# Side-chain swaps in a minibinder against NADH-quinone oxidoreductase

A tryptophan on a helix is the landmark of this site on a bacterial NADH-quinone oxidoreductase. Acidic residues follow it, and neighboring strands offer a mix of hydrophobic, polar and basic side chains.

The target, possibly a single domain of the protein: MKIQEFIEILKSKSKFPFEVQQHSEKRVYIRIARENLKDIAIVIFKEMNAKFSIASGVHIREGFEVLYHFTFDKDKFICTVRTLAPHDDPKLDSLVSIIPGATWIEREIYDILGVQFLGHPNLKRLVKAEFLGEKEFPFRKDFNIKKFKEDHGLAPKISFIQPVEQTVKKSK

The starting binder, 66 residues in three helices: SEREFKRALMLLFREFDRNMEDKDKLRKIRSIAKKLLKAAKKEGASEELIYNVKDFIEMVEIMLSN

Predicted starting complex, target first:
Amino acid sequence: MKIQEFIEILKSKSKFPFEVQQHSEKRVYIRIARENLKDIAIVIFKEMNAKFSIASGVHIREGFEVLYHFTFDKDKFICTVRTLAPHDDPKLDSLVSIIPGATWIEREIYDILGVQFLGHPNLKRLVKAEFLGEKEFPFRKDFNIKKFKEDHGLAPKISFIQPVEQTVKKSK
Amino acid sequence: SEREFKRALMLLFREFDRNMEDKDKLRKIRSIAKKLLKAAKKEGASEELIYNVKDFIEMVEIMLSN
Repeated sequence: MKIQEFIEILKSKSKFPFEVQQHSEKRVYIRIARENLKDIAIVIFKEMNAKFSIASGVHIREGFEVLYHFTFDKDKFICTVRTLAPHDDPKLDSLVSIIPGATWIEREIYDILGVQFLGHPNLKRLVKAEFLGEKEFPFRKDFNIKKFKEDHGLAPKISFIQPVEQTVKKSK
Repeated sequence: SEREFKRALMLLFREFDRNMEDKDKLRKIRSIAKKLLKAAKKEGASEELIYNVKDFIEMVEIMLSN
């Protein structure tokens, strides 16, 4: 299956809008509204038998972009599903009910960026920390970043992912 | 530790995604990923993590292939 055939099949199986950007014969990007994320993941993962590889998150001006990367190993291409969690409502439905392999990476994205994955089995932070009205999602500069630099000269291009301050809503 | 290996994989993937058209960097990323795999196996990391690192190496190989 080539990427163009994948796109046509995806369109035929999807009752919701999405944008497609084919980057090469080996990379395709799908942008979709967060309301439709779970539905397109069912199509790609369950119906089209893609392998879930990993997810990533990026803090952009409009909010937090979360990217789910699927691999079609036999067809030799990668499909990336992109969605936005808005700055003022940083929530997505968790894909773990569909894709058990997403459990650990959604947790890591939550720890780094503060995107809440609704329905995730292990995402719950301590409830009392939220009641205290102060929440900082520390970017952990861990030992691995320094080890990468020392071992291979490959520097991470990121600085800190800005900690997400908890939004305290005060009624007027 | 398991969490350190997971974070290393996330960083490698980020470098992969930023440099997917730079085959010299992709070859370096592949080399580091293979070392990560060896370290994870030596320290008894979970089968899920080992699978995920192997899968990442295959993703890099897709982009390095003709």

All structures here are predicted, and every change in binding comes from a computational assessment of them rather than a measurement.

Initially, the binder's first helix lies against target Trp104, Ile54 and Glu108, while its third helix crosses target Lys51, Ser53 and Ile78. Each round alters the parent sequence, meaning the best design so far. Residues belong to the binder unless assigned to the target.

## Round 1: glutamate 15 to alanine, arginine 18 to glycine

Neither of these first-helix residues touches the target steadily. In predicted binding, the double swap is a large step backward. The replacements also make no steady contact, but the binder shifts and Met10 leaves target Trp104. Glycine may destabilize the helix, though neither swap is tested alone.

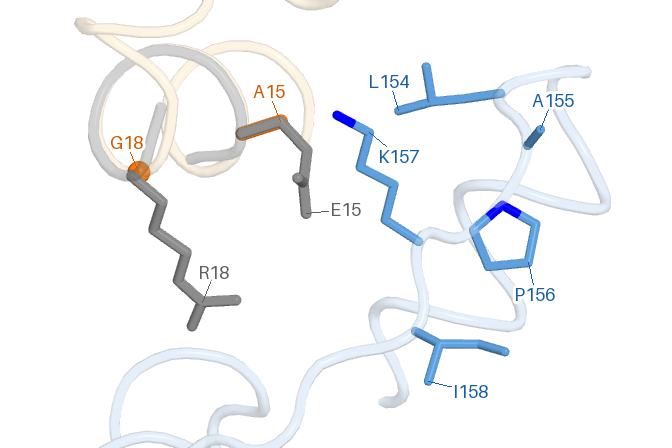
Glutamate 15 to alanine and arginine 18 to glycine with target Leu154 through Ile158, showing old side chains in gray, new ones in orange and target residues in blue. In every panel, a dashed line is a polar contact in that particular model; the description keeps to bonds found in a majority of the models.

## Round 2: asparagine 66 to aspartate

Asn66, the binder's last residue, only grazes target Lys26. With aspartate in its place, what follows is enhanced predicted binding, and this design becomes the parent sequence. Asp66 makes the same marginal contact in a shifted pose. Attraction to the positive lysine may help, although no salt bridge appears.

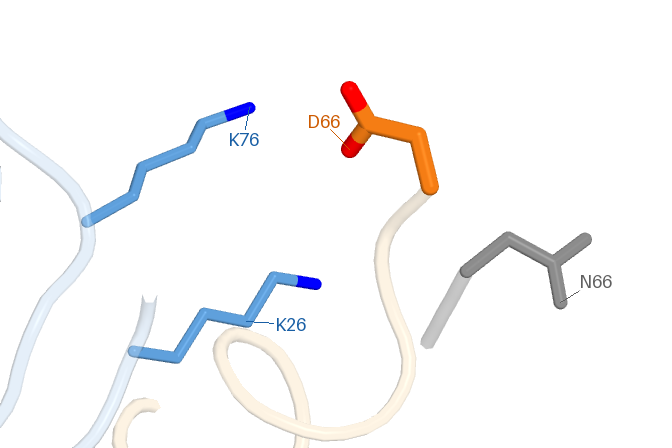
Asparagine 66 to aspartate, with target Lys26 and Lys76.

## Round 3: methionine 63 to glutamate

Met63, late in the third helix, rests against target Lys26, Arg27 and Ile78. For this swap, the model expects binding to fall sharply. Glu63 retains only target Arg27, and Met10 loses target Ile105 and Ile112. Despite the basic neighbors, this spot apparently suits a hydrophobic chain better than a carboxylate.

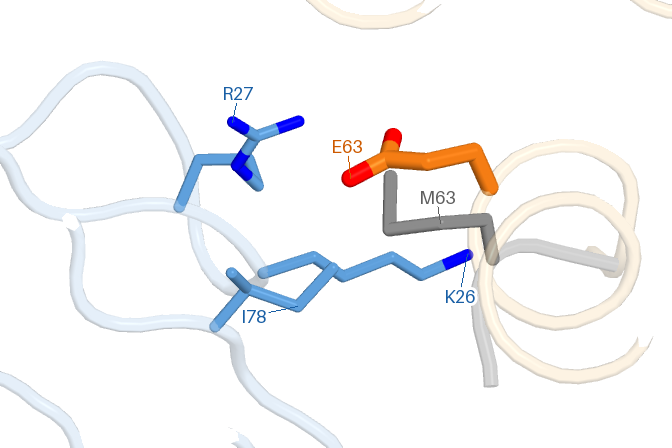
Methionine 63 to glutamate, with target Lys26, Arg27 and Ile78.

## Round 4: arginine 14 to methionine

Arg14, in the first helix, has no steady partner on the target. The computed effect of its swap is strongly unfavorable. Met14 finds no partner either, while the binder moves and Asp55 loses its packing against target Ser53. Direct contacts at position 14 do not explain the result.

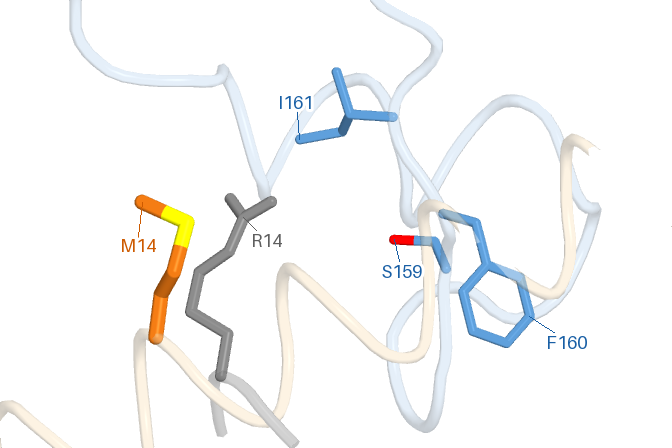
Arginine 14 to methionine, with target Ser159, Phe160 and Ile161.

## Round 5: lysine 6 to isoleucine, arginine 18 to tryptophan

In the first helix, Lys6 leans on target Trp104, while Arg18 has no lasting contact. In modelled binding, the pair is a major setback from the parent sequence. Ile6 touches target Trp104 and Glu108, Trp18 remains unengaged, and Leu9 loses target Trp104. Either new side chain could be unseating the helix.

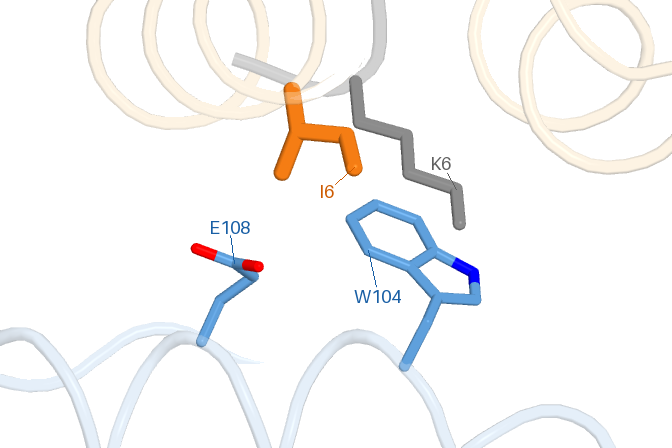
Lysine 6 to isoleucine, with target Trp104 and Glu108.

## Round 6: arginine 3 to leucine

Arg3, early in the first helix, forms a salt bridge with target Asp111. The binder receives leucine here, and severe impairment of predicted binding follows. Leu3 meets target Val127 instead, and Phe13 slips off target Ser56. The hydrophobic contact seems a poor substitute for charge pairing at this acidic patch.

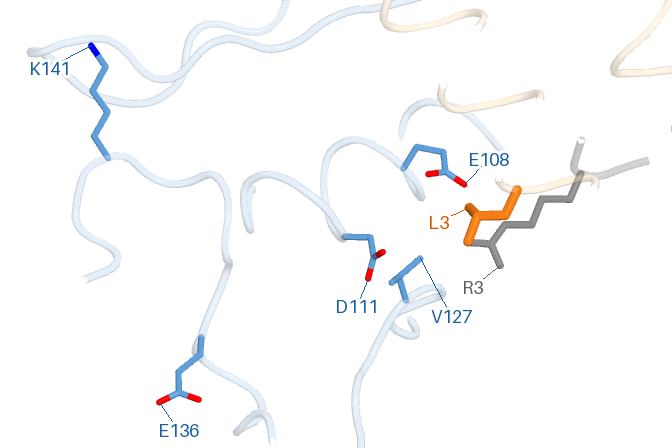
Arginine 3 to leucine, with target Glu108, Asp111 and Val127.

## Round 7: leucine 11 to glutamate, aspartate 55 to asparagine

Leu11, in the first helix, makes no steady target contact. Asp55, in the third, forms a salt bridge with target Lys51 and a hydrogen bond with target Ser53, but sits near the like charge of target Asp73. The model expects binding to rise with these swaps, and both join Asp66 in the parent sequence.

Glu11 has no steady partner. Asn55 packs against target Ser53 and hydrogen-bonds to the backbone of target Phe52. In the shifted pose, Glu48 gains hydrogen bonds to the backbone of target Thr103 and Trp104, while Asp17 and Ser65 lose bonds to target Tyr29 and Lys26, respectively. A neutral amide plausibly relieves repulsion while supplying a hydrogen-bond donor, but the credit belongs to the pair.

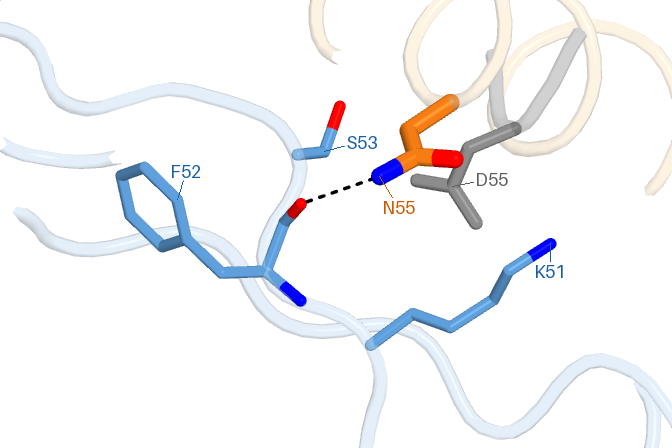
Aspartate 55 to asparagine, with target Lys51, Phe52 and Ser53.

## Round 8: aspartate 17 to methionine, asparagine 52 to glycine

Asp17, in the first helix, brushes target Arg27 and Tyr29. Asn52, in the third, hydrogen-bonds to target Trp104 and the backbone of target Ser53 and Gly101. The computed effect on binding is about null, so the parent sequence stays. Gly52 loses those bonds, but Met17 reaches target His69 and Glu21 forms a salt bridge with target Arg27. Gains and losses may cancel.

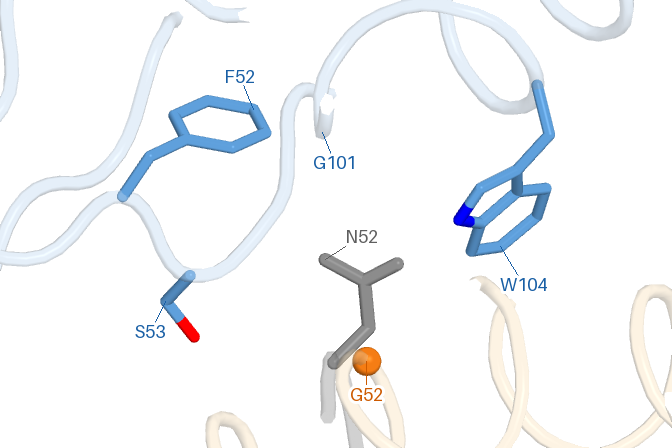
Asparagine 52 to glycine, with target Phe52, Ser53, Gly101 and Trp104.

## Round 9: asparagine 55 to glutamate

Asn55 bonds to the backbone of target Phe52 and touches target Ser53. In predicted binding, glutamate is a long step backward. Glu55 pairs with target Lys51 but approaches target Asp73, and Glu48 loses its bond to target Thr103. This echoes the earlier aspartate, suggesting that the salt bridge does not repay the repulsion and the missing backbone bond.

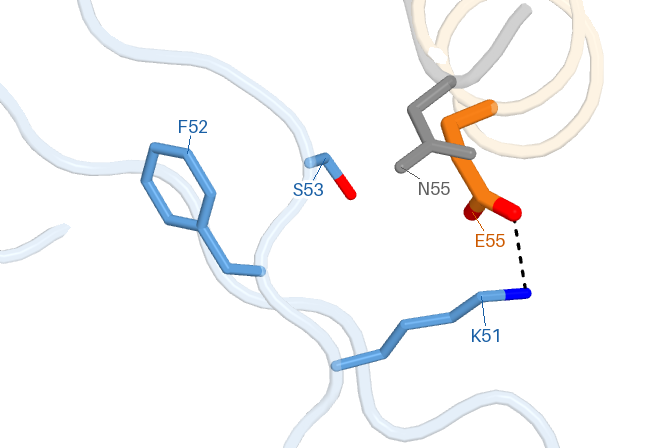
Asparagine 55 to glutamate, with target Lys51, Phe52 and Ser53.

## Round 10: methionine 59 to tyrosine

Met59, in the third helix, nestles against target His69, Thr71 and Ile78 on the strands. Tyrosine takes its place, and modelled binding is greatly impaired. Tyr59 keeps those partners, adds target Ser53 and hydrogen-bonds to target His69, yet Glu48 and Asn52 lose bonds to the target backbone. The rigid ring probably displaces the helix, costing more than it gains locally.

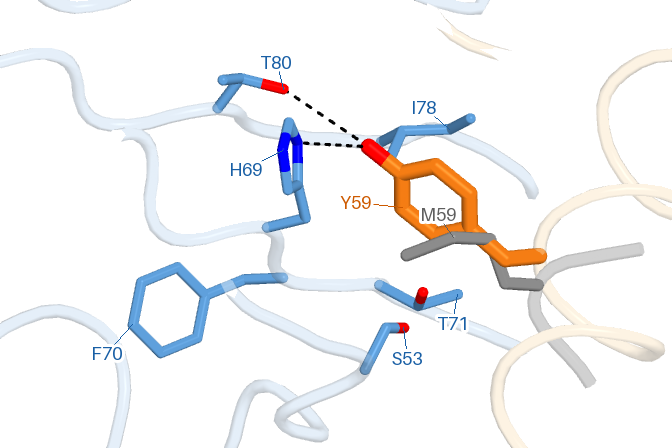
Methionine 59 to tyrosine, with target Ser53, His69, Thr71 and Ile78.

## Round 11: lysine 6 to arginine, arginine 14 to glycine

Lys6 lies on target Trp104 near the positive target Arg107, and Arg14 now skims target Ile112. For this pair, the model expects binding to drop steeply. Arg6 keeps lysine's neighbors, Gly14 has no steady contact, and Asn52 loses its hydrogen bond to target Trp104. Glycine may loosen the first helix, although this round alone cannot separate the swaps.

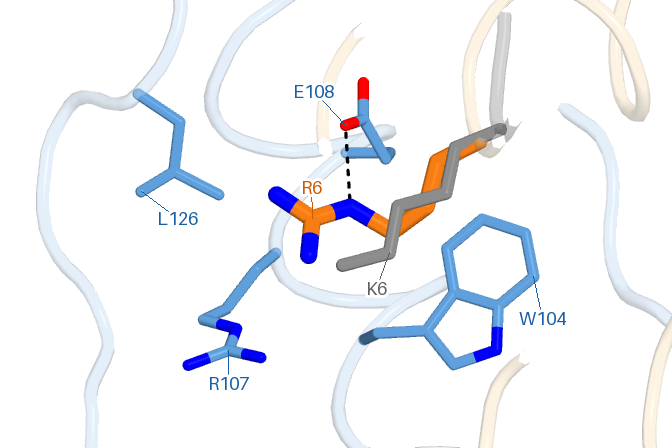
Lysine 6 to arginine, with target Trp104, Arg107, Glu108 and Leu126.

## Round 12: lysine 6 to arginine

Lys6, against target Trp104, now changes alone. The predicted effect is essentially null, and the swap is not kept. Arg6 still touches the tryptophan, without crowding target Arg107. This points to the glycine at position 14 as the source of the previous loss.

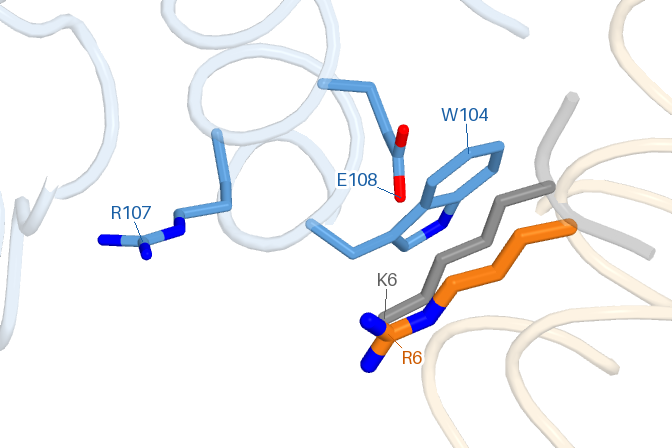
Lysine 6 to arginine, with target Trp104, Arg107 and Glu108.

## Round 13: phenylalanine 5 to tyrosine, leucine 49 to phenylalanine

Phe5, in the first helix, lacks a steady contact, while Leu49, in the third, touches target Trp104. In computed binding, the pair is neither a gain nor a loss, and the parent sequence stands. Tyr5 stays unengaged, Phe49 keeps the tryptophan contact, and Glu48 loses its bonds to the target backbone. Aromatic packing may offset that loss.

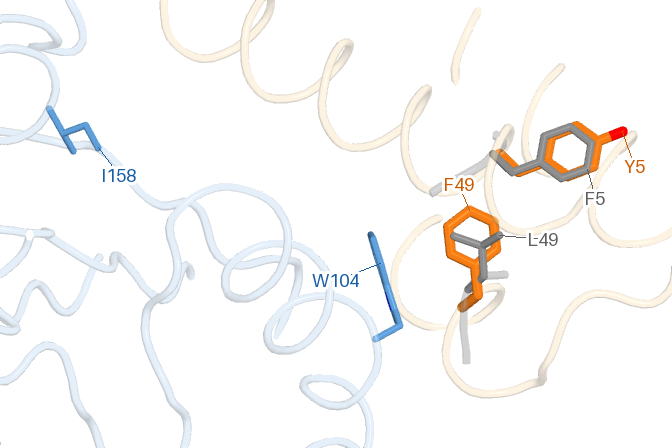
Leucine 49 to phenylalanine and phenylalanine 5 to tyrosine, with target Trp104 and Ile158.

## Round 14: lysine 6 to leucine, isoleucine 32 to valine

Lys6 contacts target Trp104, and Ile32, in the second helix, contacts target Leu154. Changing both has no net effect on predicted binding, and neither swap is retained. Leu6 spans target Trp104, Ile105 and Glu108, while Val32 loses contact. Leu9 and Met10 leave the tryptophan as Glu2 engages it, apparently an even trade.

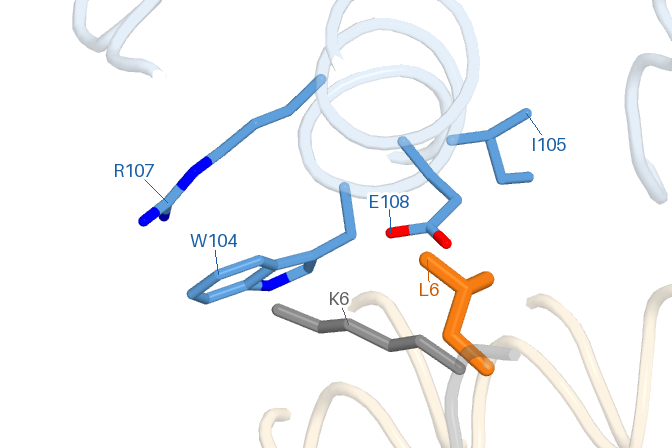
Lysine 6 to leucine, with target Trp104, Ile105, Arg107 and Glu108.

## Round 15: glutamate 48 to methionine

Glu48, early in the third helix, touches target Gly101 and Trp104 and bonds to the backbone of target Thr103 and Trp104. With methionine, the model expects binding to hold, leaving the parent sequence unchanged. Met48 lies along target Pro100, Gly101, Thr103 and Trp104, so broader packing seems to replace the hydrogen bonds.

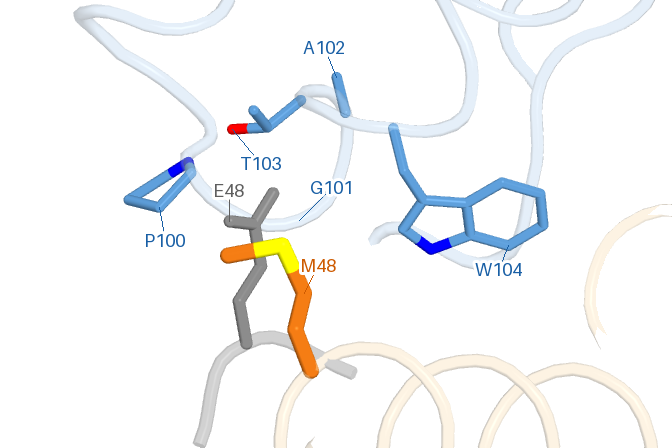
Glutamate 48 to methionine, with target Pro100 through Trp104.

## Round 16: arginine 18 to glutamine

Arg18 still has no steady target partner. The modelled effect of this swap is roughly null, and it is not adopted. Gln18 is equally unengaged, so the charge appears dispensable. The losses in rounds 1 and 5 may reflect glycine and tryptophan specifically, or their companion swaps.

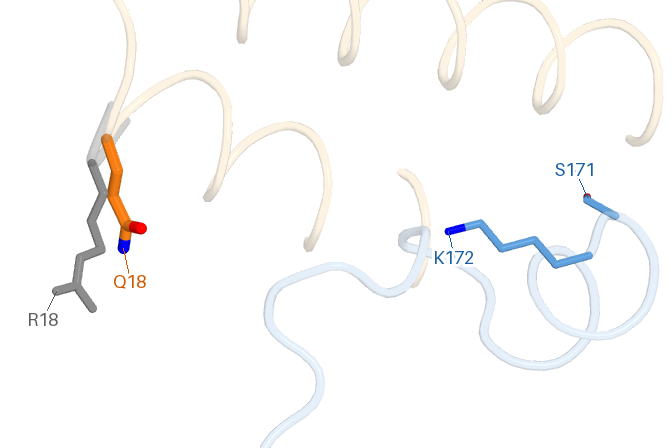
Arginine 18 to glutamine, with target Ser171 and Lys172.

## Round 17: lysine 6 to methionine

Lys6 again starts against target Trp104, near target Arg107. In predicted binding, methionine is level with the parent sequence, which is kept. Met6 moves to target Ile105 and Glu108, and Glu2 meets the tryptophan as Leu9 and Met10 leave it. Relief of charge repulsion may be balanced by lost packing.

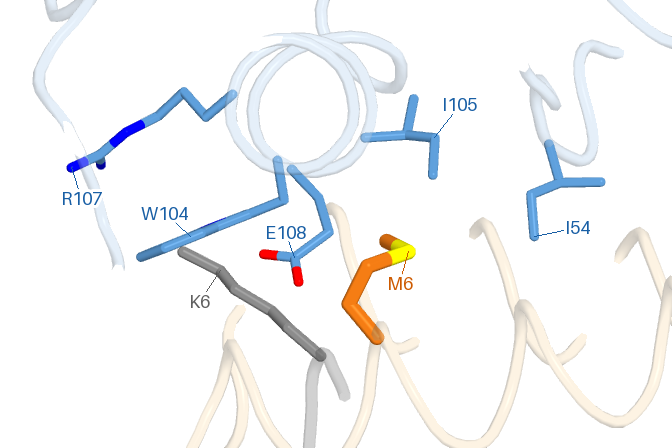
Lysine 6 to methionine, with target Trp104, Ile105, Arg107 and Glu108.

## The final design and what the predictions favor

The best design comes from round 7 and combines leucine 11 to glutamate, aspartate 55 to asparagine and asparagine 66 to aspartate. Its predicted binding is far better than the starting binder's, and its interface is modelled with confidence.

Final sequence: SEREFKRALMELFREFDRNMEDKDKLRKIRSIAKKLLKAAKKEGASEELIYNVKNFIEMVEIMLSD

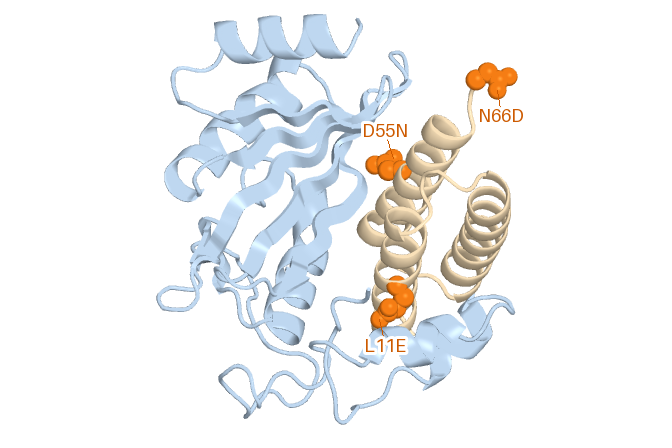
The final complex, with the target pale blue, the binder pale orange and side chains that differ from the start as orange spheres.

The predictions favor a binder that surrounds target Trp104, here with Lys6, Leu9, Met10, Glu48, Leu49 and Asn52. Some variety fits: position 6 accepts arginine or methionine, and position 48 can use either hydrogen bonds or packing. Across the target's strands, hydrophobic Phe13, Phe16, Met59, Ile62 and Met63 carry the interface, with flexible methionine preferred over tyrosine at 59 and glutamate at 63.

The favored polar pattern is arginine at 3 and 7 toward the target's acidic patch, a neutral amide at 55 and an acid at 66, although position 7 is never varied. The predictions argue against an acid at 55 near target Asp73, against replacing Arg14 despite its scant contact, and, more tentatively, against glycine in the first helix. They also caution against adding local contacts at the cost of the hydrogen bonds that seat the third helix.